Designing a minibinder for a Pediococcus DUF4355 protein

The target is a DUF4355 domain-containing protein from Pediococcus pentosaceus, possibly just one domain of it.

Target sequence: MILKRELKQKEQEWLEKGEKRASMNASEKAQADLEEQRQALKEQQDRLQEKLDEADRKDALAATKTVLTDKHIPAEFAEFISDVKEDVRNNNLDKFTNLFNKAVQEAVEKKVTGNQSPQNGGQFTTITKFGQLKLNQPLILYWNKF

Starting binder, 73 residues: SRRRAERKYERALARMERAENGDERVEVVAEFVGDLLGEGRVPPVSPEMRRGFEQMDPEQLVIFMDVFAQMRE

Backbone model:
């Protein structure tokens, strides 16, 4: 019963479309055909643009990850740095690396000066607690200043 | 602008201080990032980025939030 009703509804929709077109004169049919074609082209253009935008974002992200890896900074930060515009991306990379290095250095200095004096040399060897195992060399060098 | 970002950063720090576990700390950072990006955006942080936050201790997360806020100036 439900399936029969759905088929009847589809048949009715098709009949209504056919009747509407049949009642139109040649000029009205041509205008309707052009509008359908314009809508189809617009949808295709929108889909193509969407794919191009996605490809551009992926390319920018990959380029950002490559630079971060070369600088030994975790590539996980690339998503916040990346931009499809190369000049914006390069500016973001410069700002991020400078701010990151500065913030890490300040945190290292605060730990050294703000901690109680170590009782023996070598107590700073526990840098692995800072995720030394999570980071490749020489990013470990930046974090190892802790 | 800058004052708004500073207010959001201070609120995020207060939330970080109250967080009881790593999952809560990751949520604080993810929400802070989403707030600063300002776009309709749930979630604003990809699963890859979230996994990166999960590998960070609280001090590293605070450093990240500080740098991220300064980048958005």
């Amino acid at each position: 019963m439900i399936l029969k009703r759905e088929l009847k509804q589809k048949e009715q929709e098709w009949l209504e479309k056919g009747e509407k077109r049949a009642s139109m004169n040649a000029s009205e049919k041509a205008q309707a055909d052009l509008e359908e074609q314009r809508q189809a082209l617009k949808e295709q253009q929108d889909r193509l643009q969407e794919k191009l935008d996605e490809a551009d974002r992926k390319d920018a992200l990959a380029a950002t990850k490559t630079v971060l890896t070369d600088k030994h900074i975790p590539a996980e930060f690339a998503e916040f740095i990346s931009d499809v515009k190369e000049d914006v991306r390069n500016n973001n990379l410069d700002k991020f690396t400078n701010l990151f290095n500065k913030a890490v250095q300040e945190a290292v200095e605060k730990k050294v000066t703000g901690n109680q004096s170590p009782q023996n040399g070598g107590q700073f060897t526990t840098i692995t607690k800072f995720g030394q195992l999570k980071l490749n060399q020489p990013l470990i060098l930046y974090w190892n200043k802790f | 602008s800058r004052r708004r970002a500073e207010r959001k950063y201070e609120r995020a720090l207060a939330r970080m201080e109250r967080a009881e576990n790593g999952d809560e700390r990751v949520e604080v950072v993810a929400e802070f990032v989403g707030d600063l990006l300002g776009e309709g955006r749930v979630p604003p942080v990809s699963p890859e980025m979230r996994r990166g936050f999960e590998q960070m201790d609280p001090e590293q997360l605070v450093i990240f939030m500080d740098v991220f806020a300064q980048m958005r100036e």

The site is a mostly helical surface where the target's Phe77, Phe80, Phe96, Leu99, Trp143 and Phe146 lie among its charged Glu76, Glu79 and Lys111. Every structure and change in binding described here is predicted, not measured. Each candidate is made from and compared with the incumbent, the best design so far. Residues below belong to the binder unless marked as the target's.

Problem. What does the loop mutation P44K do?

Solution. Computed binding is essentially unchanged. Neither proline nor lysine holds a steady contact with the target, and the starting design stays.

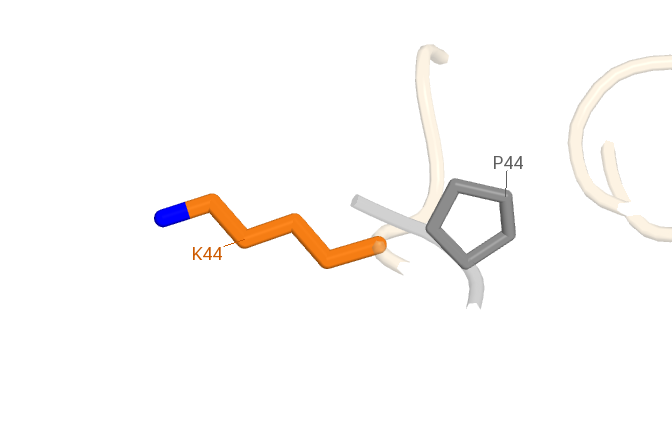
P44K, with no target residue near enough to draw; close-ups show old side chains in gray, new in orange and target residues in blue. Dashes in these pictures mark polar contacts in a single prediction; the description keeps to bonds found in a majority of the models.

Problem. How does M71V, in helix 4, fare?

Solution. It is disfavored by the calculation and dropped. Met71 packs against target Asn92, Phe96 and Leu99 and has a backbone hydrogen bond with target Lys95, whereas the candidate cannot be placed confidently. Valine, shorter and less suited to helices, probably cannot fill that space.

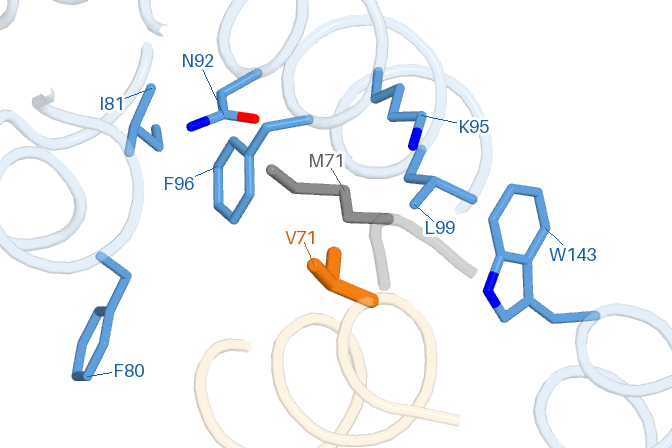
M71V with target Asn92, Lys95, Phe96 and Leu99.

Problem. What follows from D57S+Q70E?

Solution. The modelled interaction gets stronger, making this the incumbent. Loop residue Asp57 only grazes target Phe130, while Ser57 hydrogen-bonds to the backbone of target Phe146. In helix 4, Glu70 rests on target Leu99 as glutamine did. The new bond may help, but neither mutation is tested alone.

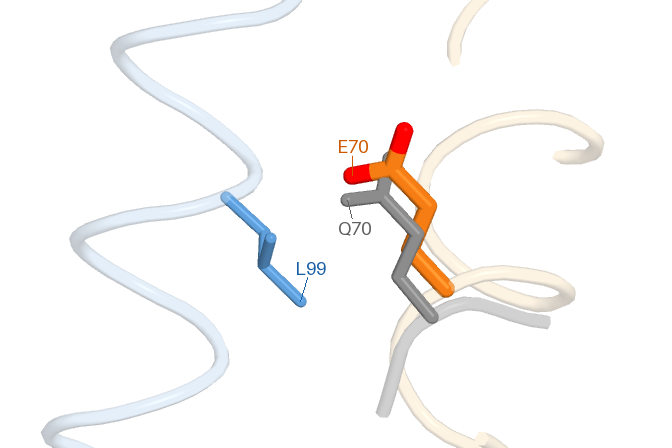
Q70E beside target Leu99.

Problem. What about E48I+E59L+E70D+E73P?

Solution. Computed binding goes down sharply, and the candidate is discarded with no reliable pose. It replaces Glu48, which forms a salt bridge with target Lys65; Glu59 and Glu70, which lie against target Phe146 and Leu99 respectively; and the peripheral Glu73. The blame cannot be divided.

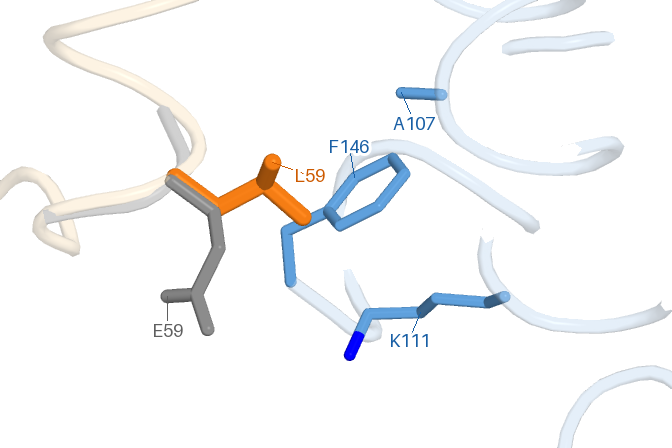
E59L overlaid on the earlier pose, with target Ala107, Lys111 and Phe146.

Problem. What does G52Y do in helix 3?

Solution. It is strongly favored by the calculation and carried forward. Gly52 hardly reaches target Glu76, but tyrosine packs on target Pro74, Glu76 and Phe77 and hydrogen-bonds to target Trp143. Nearby, Val45, Ser46 and Met49 gain contacts too. The ring apparently fills vacant space while its hydroxyl finds a polar partner.

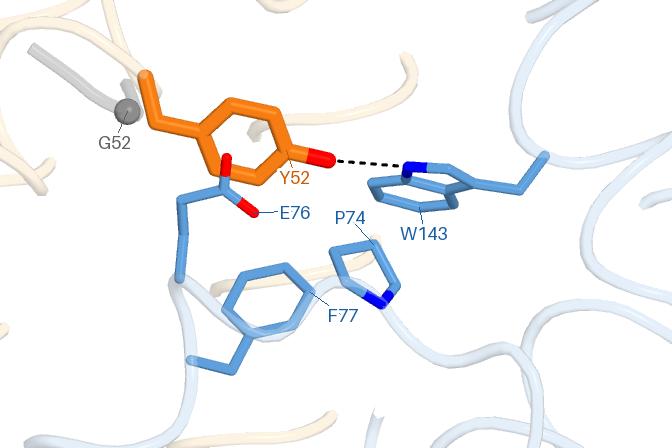
G52Y among target Pro74, Glu76, Phe77 and Trp143.

Problem. How does P44K+F68M compare?

Solution. The pair is predicted to be tolerated, without displacing the incumbent. Position 44 stays out of contact. In helix 4, flexible Met68 keeps phenylalanine's contact with target Phe80 and adds target Phe96, so an extra contact need not bring a gain.

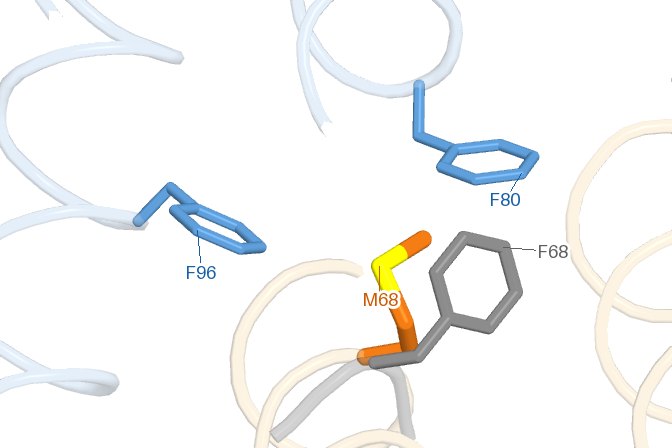
F68M with target Phe80 and Phe96.

Problem. What comes of Y52N+F53W+S57F+V67L?

Solution. The predicted effect is strongly negative, so the incumbent stands. No dependable pose emerges. The mutations remove the Tyr52 ring and Ser57 hydroxyl, and enlarge both Phe53, against target Phe80, and Val67, against target Phe96, Leu99 and Phe100. Lost contacts and crowding are both plausible.

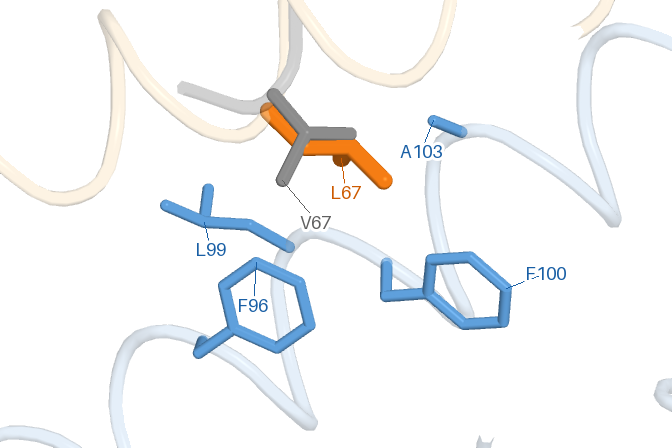
V67L overlaid on the earlier pose, with target Phe96, Leu99 and Phe100.

Problem. What happens with Q60L+F68M, both in helix 4?

Solution. The modelled interaction gets much weaker, and the pair is rejected. Gln60 packs on target Trp143 and Phe146 and hydrogen-bonds to that tryptophan's backbone. Leucine cannot make this bond and merely brushes target Val104. The binder shifts, losing Glu59's salt bridge with target Lys111. Since F68M was tolerated earlier, Q60L is the likely cause.

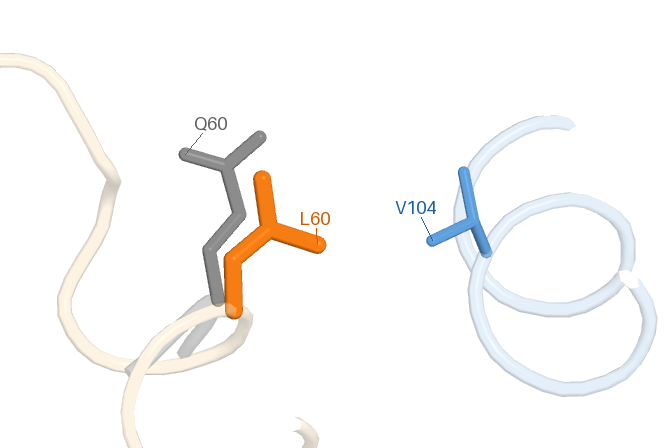
Q60L near target Val104, with the old binder laid onto the new pose.

Problem. How does Y52V+F53W+Q60V+I63V perform?

Solution. It is predicted to be severely damaging and is set aside, its placement uncertain. Tyr52, Gln60 and Ile63 all contact target Trp143, and the smaller valines offer less surface and no side-chain hydrogen bonds. Stripping that patch may explain the result, though Trp53 could contribute.

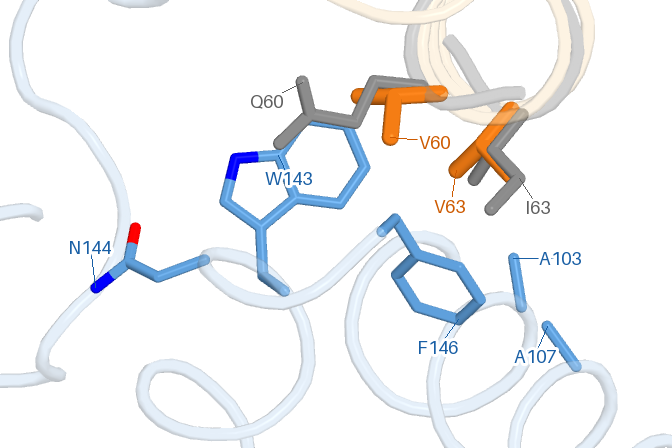
I63V+Q60V overlaid on the earlier pose, with target Trp143, Asn144 and Phe146.

Problem. What does Y9L do in helix 1?

Solution. The predicted effect is neutral, and Tyr9 stays. Neither side chain steadily touches the target. Val45 loses its contact with target Phe80, at no evident cost.

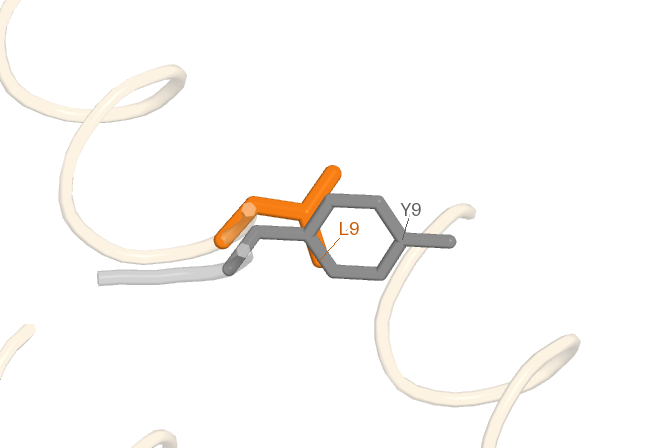
Y9L, with no target residue close enough to draw.

Problem. How does P44K fare on the current incumbent?

Solution. Computed binding holds level, so it is not adopted. This loop position still has no lasting partner on the target.

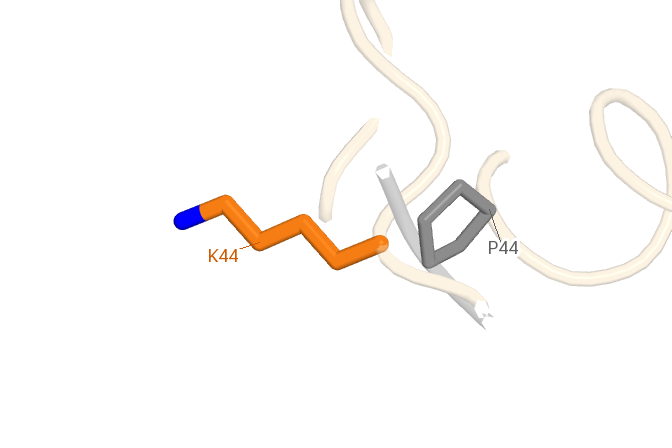
P44K, with no target residue nearby.

Problem. What does the helix 1 charge reversal R15E do?

Solution. The calculation is indifferent, and Arg15 remains. Neither residue engages the target, which presumably makes the charge unimportant here.

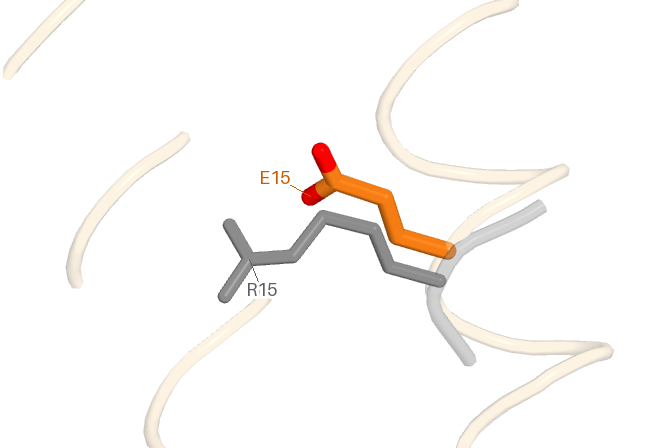
R15E, with no target residue in range.

Problem. What results from V45N+F64M?

Solution. Computed binding goes down, and neither mutation is kept. Polar Asn45 gives up the loop's valine contact with target Phe80. In helix 4, Met64 also leaves that ring, keeping target Phe77 and reaching target Phe96, Phe100 and Trp143. Ser57 loses its hydrogen bond as well. The new contacts seemingly fail to offset these losses.

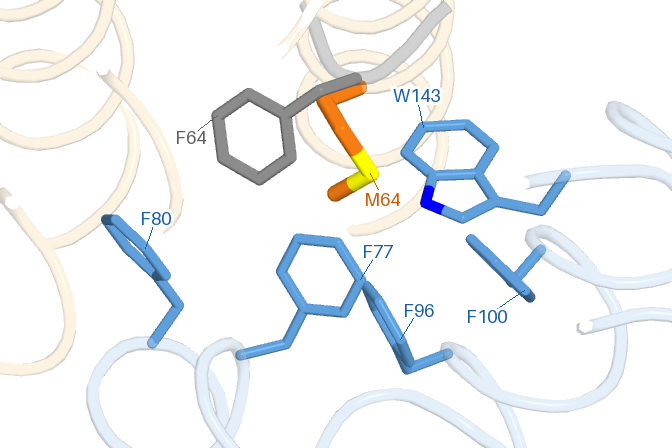
F64M among target Phe77, Phe80, Phe96, Phe100 and Trp143.

Problem. What about R18A+V45M+M49V+F68M?

Solution. The set is predicted to be advantageous and becomes the incumbent. Position 18 makes no contact. Met45 stays on target Phe80, and Met68 again adds target Phe96. In helix 3, Val49 keeps target Glu79 and Phe80 but trades target Phe77 for Glu76, while Phe53 and Met56 pick up that ring. Ser57 and Met71 lose their hydrogen bonds. Better hydrophobic fit may outweigh this, though no single mutation can be credited.

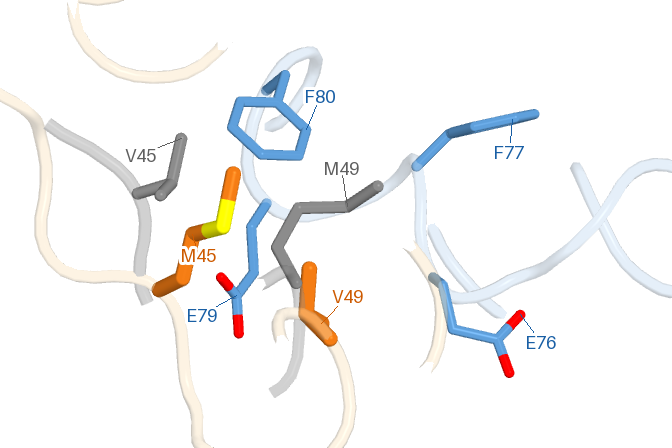
M49V+V45M with target Glu76, Phe77, Glu79 and Phe80.

Problem. How does F53Y+I63R do?

Solution. It is heavily disfavored by the calculation and dropped. Tyr53 keeps target Phe77 but loses Phe80. Arg63 abandons isoleucine's place on target Trp143 and Phe146 for target Ala103 and a salt bridge with target Glu106. The binder moves, breaking Ser46's hydrogen bonds to target Glu79. Added polarity probably suits these aromatic patches poorly.

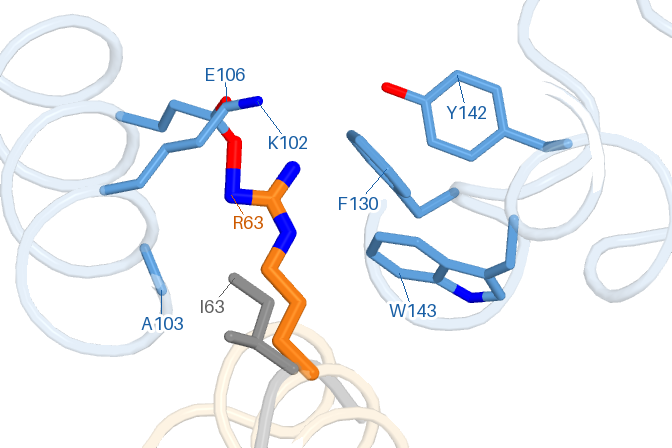
I63R with target Ala103, Glu106 and Trp143, the old binder laid onto the new pose.

Problem. What is the effect of S57A+R72A?

Solution. The modelled interaction stays about the same, as does the incumbent. By now Ser57 only skims target Phe146, as alanine does, and Arg72 in helix 4 gives up just a glancing touch on target Asn92.

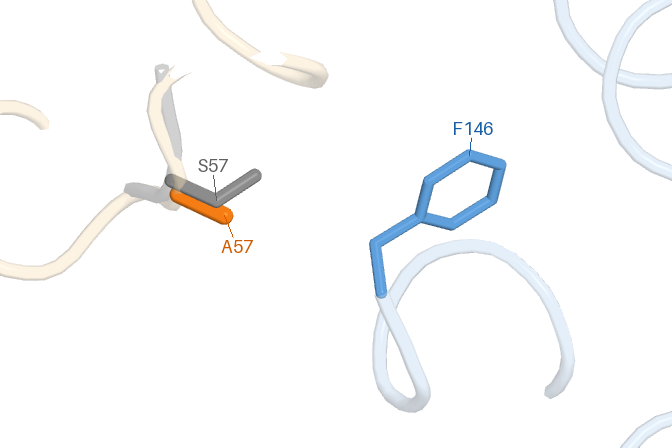
S57A beside target Phe146.

Problem. What follows from V49R+E59D+F64W+R72L?

Solution. Computed binding drops steeply, and the candidate is rejected. Arg49 trades valine's packing for a salt bridge with target Glu79, and neighboring Met45 and Ser46 lose their contacts. Shorter Asp59 still pairs with target Lys111 but leaves target Phe146. Bulkier Trp64 loses target Phe96, and Leu72 makes no steady contact. Salt bridges apparently cannot replace the lost packing.

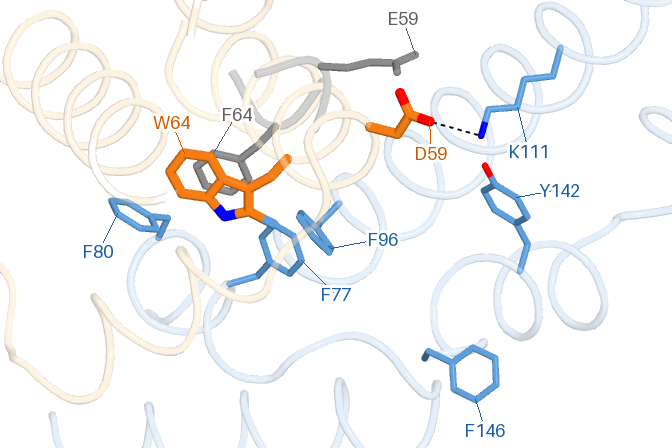
F64W+E59D with target Phe77, Phe80, Phe96, Lys111 and Phe146.

Problem. What does F53S do in helix 3?

Solution. The predicted effect is negative, so Phe53 stays. Its ring packs on target Phe77 and Phe80, whereas small, polar serine holds neither. Tyr52 also loses target Phe77, suggesting that one ring supports the other.

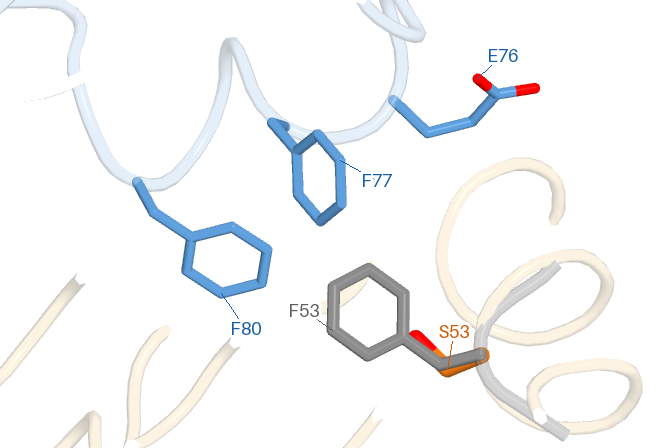
F53S with target Glu76, Phe77 and Phe80.

The best design overall carries R18A+V45M+M49V+G52Y+D57S+F68M+Q70E. Its modelled interface is confident, and its predicted binding is far stronger than the start's.

Final sequence: SRRRAERKYERALARMEAAENGDERVEVVAEFVGDLLGEGRVPPMSPEVRRYFEQMSPEQLVIFMDVMAEMRE

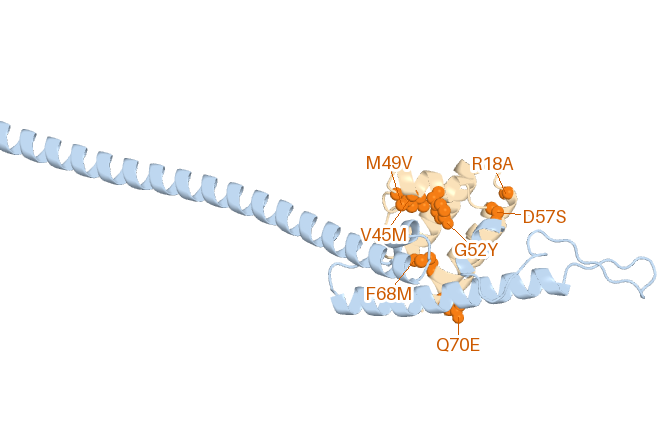
The final complex, with the target pale blue, the binder pale orange and mutated side chains as orange spheres.

The predictions favor hydrophobic cover for the target's aromatic residues, chiefly from helices 3 and 4. Met45, Val49, Phe53, Met56 and Phe64 surround target Phe77 and Phe80. Val67, Met68 and Met71 cover target Phe96, and Ile63 lies on target Trp143 and Phe146. Single mutations give the clearest support to tyrosine at 52, phenylalanine at 53 and methionine at 71. Polar groups are favored where they have partners: Tyr52 and Gln60 with target Trp143, Ser46 with target Glu79, and Glu59 with target Lys111.

The calculations argue against shrinking 52, 53 or 71 and, less directly, against removing the Gln60 amide, putting arginine at 49 or 63, or replacing Phe64. The substitutions tried at 9, 15 and 44, away from the interface, offer no predicted gain.